# Residue replacements in an antibody Fv modelled against a Bacillales glutaredoxin family protein

The starting design is an antibody Fv that lays its CDR-H3 loop against a glutaredoxin family protein from Bacillales. Structures and binding effects alike come from computation, not experiment. Numbering is sequential along each chain.

Target: MKLYTQNVCPKCMLAKMWIQQSGKEVEYINLDEHEELREVLRSKGLSSLPVLEVDGEFITDQNEIQQVFLG

Starting design: VH: EVQLVESGGGLVQPGGSLRLSCAASGFSVSDVPIHWVRQAPGKGLEWVGALYVTGRIDYNSNLKSRFTISRDTSKNTVYLQMNSLRAEDTAVYYCARPNGDTLGYALGYWGQGTLVTVSS VL: DIQMTQSPSSLSASVGDRVTITCRASESIRFELSWYQQKPGKAPKLLIYNADTLQSGVPSRFSGSGSGTDFTLTISSLQPEDFATYYCKQEVRSPYTFGQGTKVEIK

Predicted starting complex, target first:
């Protein structure tokens, strides 16, 4: 699983807390350092952060992200 | 709370130079892109440039040779250095930053602006 | 550079009217368009981003729509505080460009 974030992102901080509580392994990708990946995500019609990628599917709904990690 | 405060505007003769400051509070200027936008009196908005987190800078191509953007993280401040000023550079200059929690660069936070007047 | 053309340049309307402002891009900008409101002597205020997403704290009478090249800002019931100039801005690539503005006057 990958979580796409940026430096100033309150919802990203919340998602990181859920991940830590779950104990699941997640790769963090900071888009402030990866402008090319930001453009890729924008070209897919995504507009908000964080973005959770699970098996090639992109999840942006905060309740869905929470359910992935905390059930 | 997020705040941006511009300063350094004033009256300057054509051919002169001026450095504007954008002092930030509530966040680090090294953590978000900072944009400069200007507005000539009675006219529309014009994007001047942006300084990104990596240090990369984009400029409006019409202004690139005369304007530079820099930052001083110890003062949490972004600068707009303007050289070889012309009458058409007369404007209110704003600094702005994007929202958090967004992929795009829509400018959710703005300073109050500082007026630059270029006049003989 | 991507040119943004707003229409109309200005309009007059009464309190309670439905107001529609359009913005056309010279090439596709997908959904990467924002709308700003500016009152005299004040900084611009973000209303809508990504064509249709309402900025936090903006009244629900504001809405945006469109994709590609044609975009619309709608005020469903104009209020006295909506007297302002409105700008669209494309965010797809630098140099980021604004439309010329639409001045909304309350009759």

Heavy-chain D101 lies against target C9 and K11 and pairs backbones with target L49. Heavy-chain L103 nestles among target L41, R42, L46, S47 and L49. Around them, heavy-chain D31 hydrogen-bonds to target N7, while heavy-chain R56 and light-chain R30 and E32 form salt bridges with target E35, E39 and R42, respectively.

Each candidate is built on and compared with the template, the best design so far.

## 1. CDR-H3

For the heavy-chain G100→L + D101→S variant, predicted affinity declines sharply. No reliable pose emerges. G100 only grazes target Q6 and V8, so leucine may not fit, while serine may poorly replace the D101 contacts with target C9 and K11.

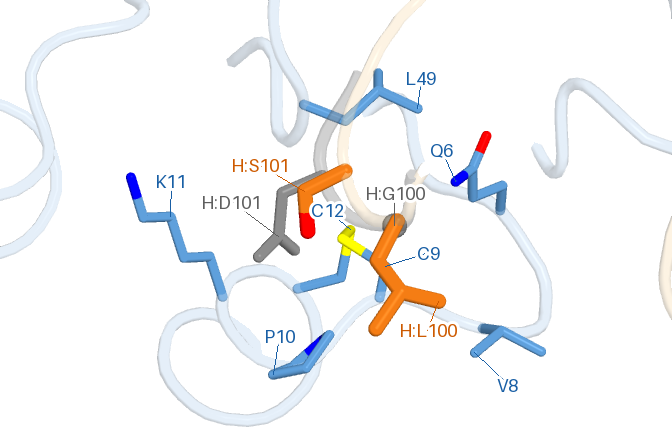
Heavy-chain G100→L + D101→S near target V8, C9 and K11, with old side chains gray, new ones orange and target residues blue. Throughout, dashed lines are the polar contacts of just the one model drawn; the text counts only contacts that most of the models share.

## 2. CDR-H2 and CDR-H3

Heavy-chain V53→Y + R56→N + T102→F likely makes the Fv a much looser binder in the model. Its placement becomes uncertain. Asparagine cannot keep the salt bridge to target E35, and the new rings may crowd target D32 and Q6.

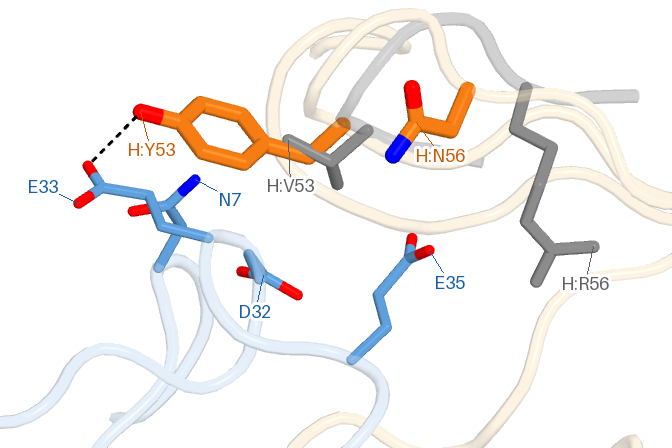
Heavy-chain V53→Y + R56→N near target D32, E33 and E35.

## 3. CDR-H2, CDR-H3 and CDR-L3

Heavy-chain T54→K + G100→A + light-chain V92→L appears beneficial to predicted binding and becomes the template. Where threonine only skims the target's acidic D32, E33 and E35, lysine rests against E33, plausibly helped by its positive charge. Heavy-chain A100 adds a methyl against target V8, and light-chain L92 just reaches target E39 and R42. A hydrogen bond to target S47 from light-chain N50 gives way to one from heavy-chain T102. No single replacement can be credited.

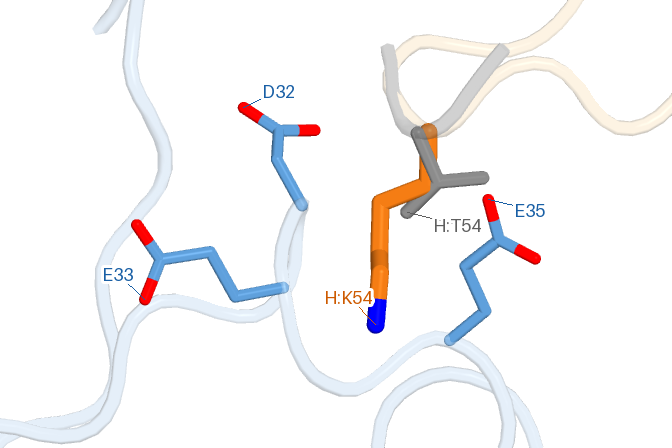
Heavy-chain T54→K beside target D32, E33 and E35.

## 4. CDR-H3 and CDR-L1

Heavy-chain A100→L + D101→S + light-chain R30→Y is flagged for a large predicted affinity loss. No dependable pose results. Light-chain R30 makes little contact in this template, so suspicion falls on the heavy-chain pair shared with candidate 1.

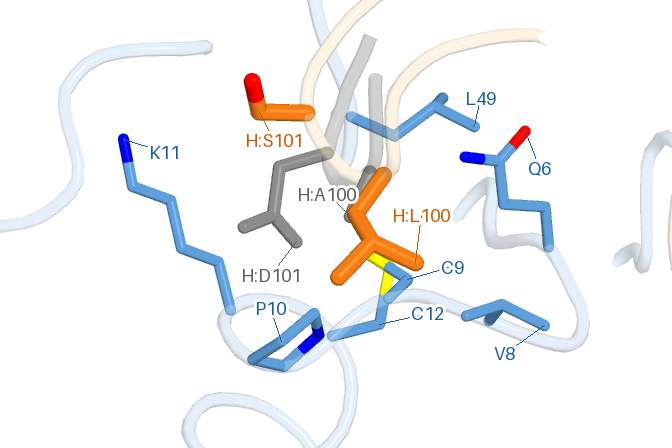
Heavy-chain A100→L + D101→S near target V8, C9, K11 and L49.

## 5. CDR-H2 and CDR-L1

Heavy-chain K54→P + light-chain R30→S hurts computed binding. Proline only brushes target D32 and E33, giving up lysine's packing and charge. Light-chain position 30 stays marginal near target R42, making the lysine the likelier loss.

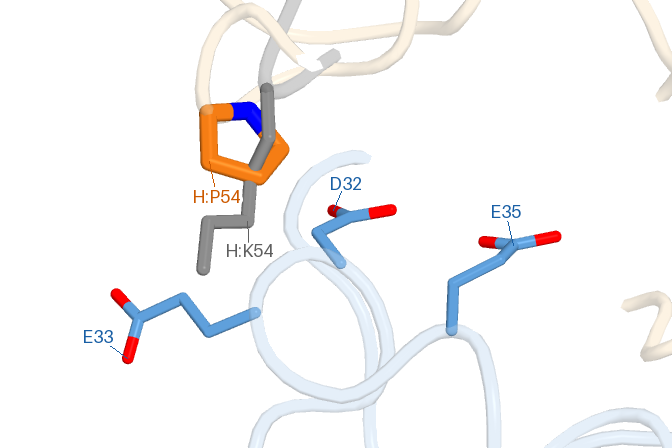
Heavy-chain K54→P beside target D32, E33 and E35.

## 6. CDR-L2 and CDR-L3

With light-chain N50→A + E91→Q in place, the target is predicted to be engaged about as well as by the template, which is retained. Position 50 stays at the fringe of target S47. Position 91 bonds to target R42 through its backbone, which glutamine preserves.

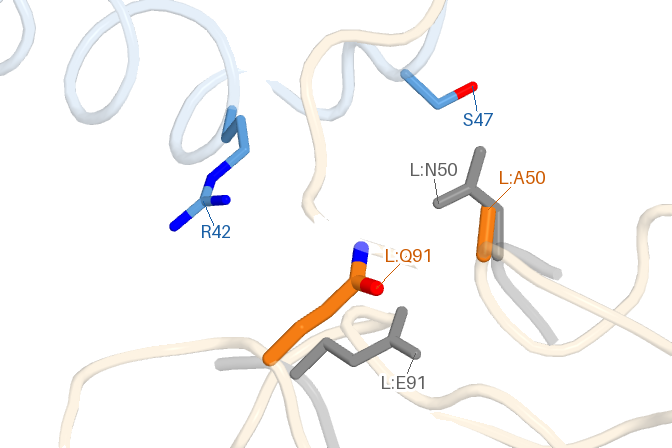
Light-chain N50→A + E91→Q near target S47 and R42.

## 7. CDR-H3 and CDR-L3

For heavy-chain D101→G + light-chain L92→Y + Y96→F, modelled affinity falls steeply. Glycine keeps the backbone pairing with target L49 and adds one with V8, but loses the packing on target C9 and K11 and the bond to the K11 backbone. Both light-chain positions make little or no contact, which points to the missing aspartate.

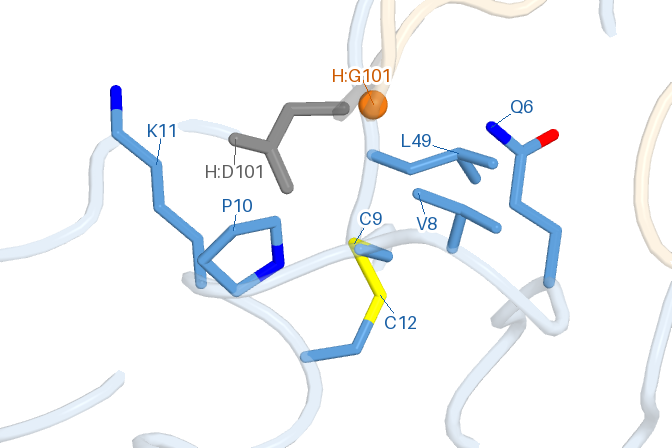
Heavy-chain D101→G near target V8, C9, K11 and L49.

## 8. CDR-H3 and CDR-L2

Heavy-chain L103→T + light-chain N50→V is expected to give a looser binder. Threonine adds hydrogen bonds to the backbone of target L46 and S47 but no longer packs against L41 or L46. Valine gains contact with target S47. The new contacts apparently do not repay the loss of leucine's hydrophobic bulk.

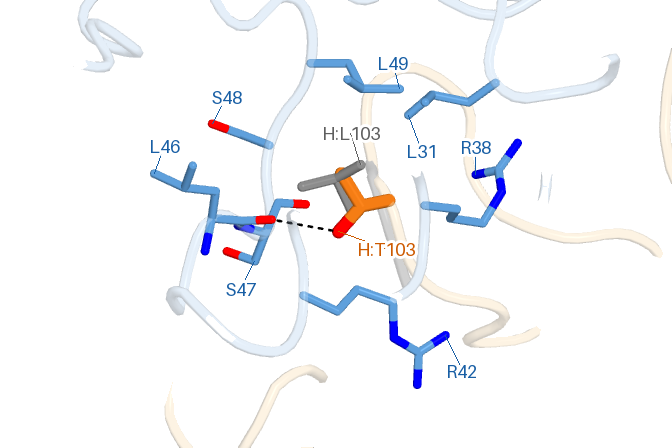
Heavy-chain L103→T among target R42, L46, S47 and L49.

## 9. CDR-H1, CDR-H2 and CDR-L3

Heavy-chain D31→Y + K54→N + light-chain E91→W appears strongly detrimental to predicted binding. Tyrosine bonds to target N7 only through its backbone, and asparagine loses the packing on target E33. Tryptophan leans on target R42 but drops the backbone bond to it. Any of these could contribute.

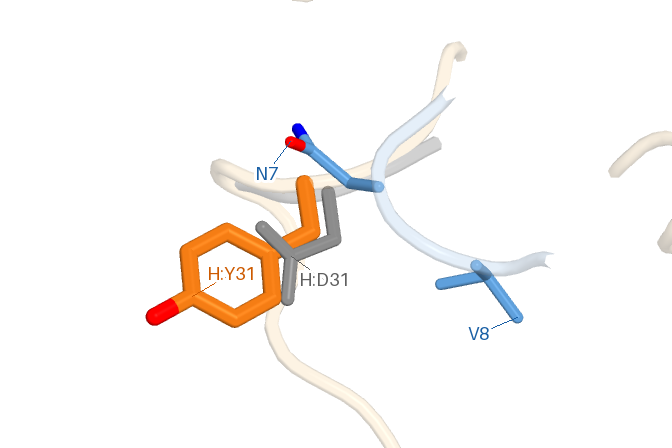
Heavy-chain D31→Y beside target N7 and V8.

## 10. CDR-H3

Heavy-chain T102→N + L103→F is flagged for a major drop in computed affinity. The complex cannot be modelled reliably. In the template, T102 bonds to target R38 and S47, and L103 is closely surrounded, so a rigid ring may be too large there.

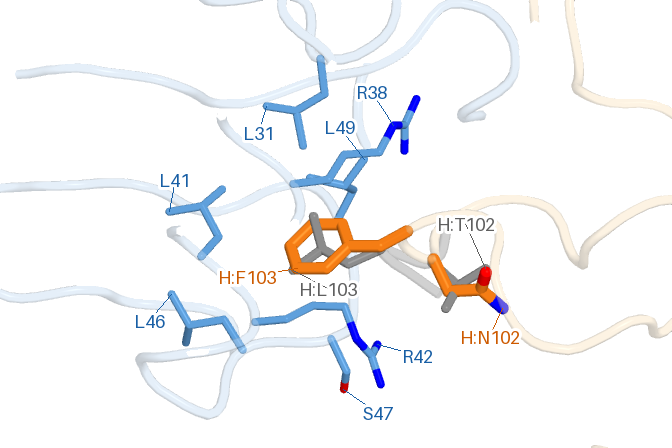
Heavy-chain T102→N + L103→F near target R38, L41, R42 and L49.

## 11. CDR-H1 and CDR-H3

Heavy-chain P33→K + N99→L helps predicted binding and is carried forward. Position 33 has no steady contact before or after, and position 99 remains barely within reach of target Q6. Heavy-chain Y52 gains packing on target E35, while heavy-chain T102 loses its bond to target S47. These contacts do not clearly explain the gain.

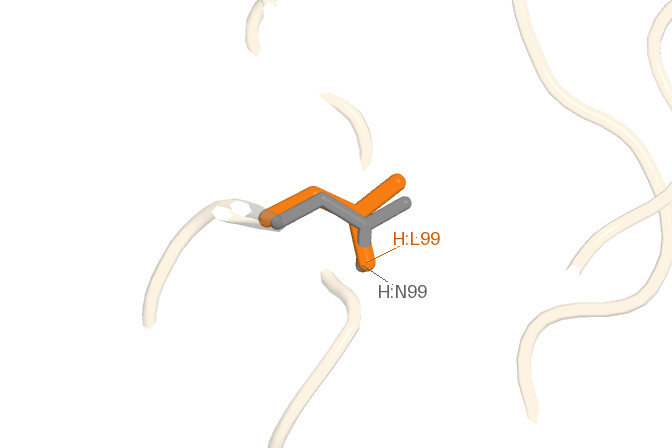
Heavy-chain N99→L, with no target residue close enough to be drawn.

## 12. CDR-H2 and CDR-L3

With heavy-chain K54→T + light-chain E91→D + L92→V in place, modelled engagement is worse than the template's. The light-chain replacements keep similar contacts around target R42, although heavy-chain Y105 loses a hydrogen bond to target E39. Threonine gives up the packing on target E33, again suggesting that lysine suits this acidic patch.

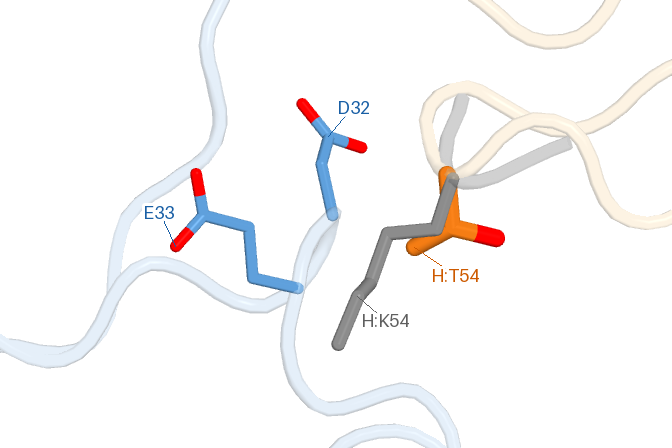
Heavy-chain K54→T beside target D32 and E33.

## 13. CDR-H2 and CDR-H3

For heavy-chain Y52→K + Y105→R, predicted affinity declines greatly. Position 52 loses its contact with target E35. Position 105 trades packing on target R38 and R42, and a bond to E39, for a probably repulsive positive charge beside R42.

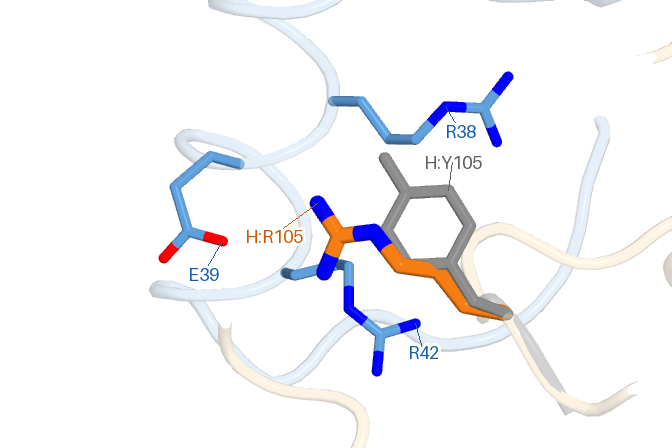
Heavy-chain Y105→R near target R38, E39 and R42.

## 14. CDR-H3, CDR-L2 and CDR-L3

Heavy-chain G104→T + light-chain N50→F + L92→F likely loosens modelled binding. Light-chain F50 gains packing on target G45, L46 and S47, while position 92 stays peripheral. Heavy-chain L103 loses its backbone bond to target R38, and replacing the adjacent glycine may strain the loop, but the cause is unclear.

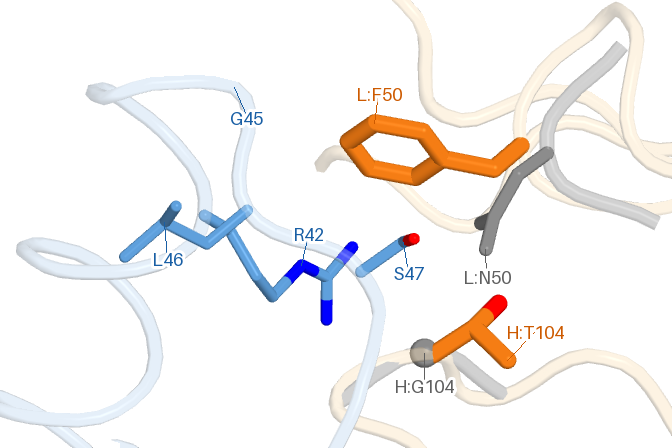
Heavy-chain G104→T + light-chain N50→F near target R42, G45, L46 and S47.

## 15. CDR-H1, CDR-H3 and CDR-L1

Heavy-chain S30→N + Y105→F + light-chain F31→H appears inconsequential for predicted binding, and the template stands. Heavy-chain N30 still grazes target N7, and light-chain H31 keeps the contact with target G45. Phenylalanine loses the bond to target E39 yet still covers R38 and R42, suggesting that the ring matters more than the hydroxyl.

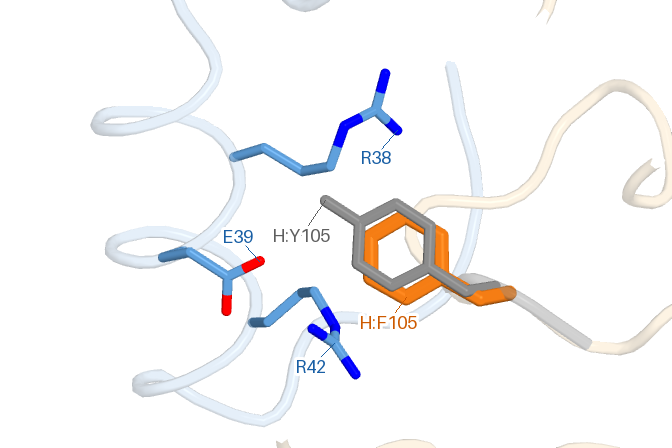
Heavy-chain Y105→F near target R38, E39 and R42.

## 16. CDR-H3 and CDR-L3

Heavy-chain A106→Q + light-chain E91→D + Y96→F is flagged for a predicted affinity gain and becomes the template. Light-chain D91 keeps the backbone bond to target R42, and the other two positions make no steady contact. Heavy-chain K33 now forms a salt bridge with target E35, though it also nears target R38, and heavy-chain T102 bonds to target Q6. Heavy-chain L103 and Y105 lose contacts with target R38. The benefit may be indirect, and both light-chain replacements also occur in losing candidates.

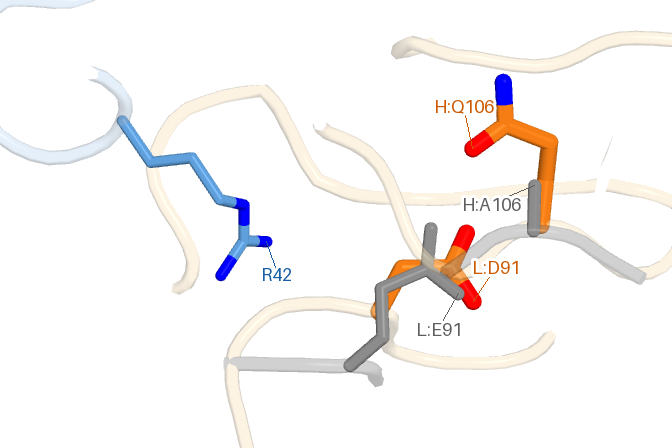
Light-chain E91→D + heavy-chain A106→Q, with target R42.

## 17. CDR-H1, CDR-H3 and CDR-L1

Heavy-chain D31→N + L103→S + light-chain E32→P severely hurts computed binding. No trustworthy pose is found. Serine removes most of the hydrophobic side chain beside target L41, L46 and L49, and proline cannot form the salt bridge with target R42. Asparagine may also alter the bond to target N7.

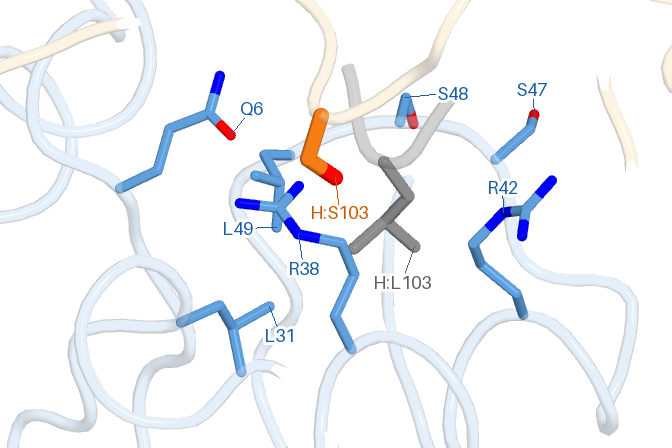
Heavy-chain L103→S, laid onto the template's pose, near target R38, R42, S47 and L49.

## The best design and what the target favors

Candidate 16 is the best overall, with a confidently modelled interface and far better predicted binding than the start. It carries heavy-chain P33→K + T54→K + N99→L + G100→A + A106→Q and light-chain E91→D + V92→L + Y96→F.

Final design: VH: EVQLVESGGGLVQPGGSLRLSCAASGFSVSDVKIHWVRQAPGKGLEWVGALYVKGRIDYNSNLKSRFTISRDTSKNTVYLQMNSLRAEDTAVYYCARPLADTLGYQLGYWGQGTLVTVSS VL: DIQMTQSPSSLSASVGDRVTITCRASESIRFELSWYQQKPGKAPKLLIYNADTLQSGVPSRFSGSGSGTDFTLTISSLQPEDFATYYCKQDLRSPFTFGQGTKVEIK

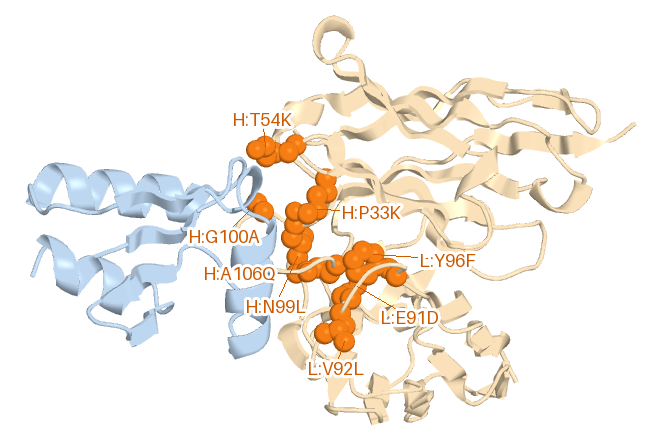
The final complex, with the target pale blue, the binder pale orange and side chains that differ from the start as orange spheres.

Because replacements always come in groups, each position's preference is an inference. At the core, the predictions favor heavy-chain aspartate 101 against target C9 and K11, and leucine 103 among target L41, L46 and L49. Beside them, they favor a small side chain at heavy-chain 100 near target V8, threonine at 102, and an aromatic ring at 105 over target R42.

At the rim, the predictions favor complementary charge: heavy-chain lysines 33 and 54 toward the target's acidic D32, E33 and E35, and light-chain E32 toward target R42. Light-chain 91 contacts that arginine through its backbone and accommodates glutamate, glutamine or aspartate.

The predictions disfavor shrinking heavy-chain 101, making 103 polar or aromatic, adding bulk at 100, giving up the lysine at 54, and placing a positive charge at 105 beside target R42.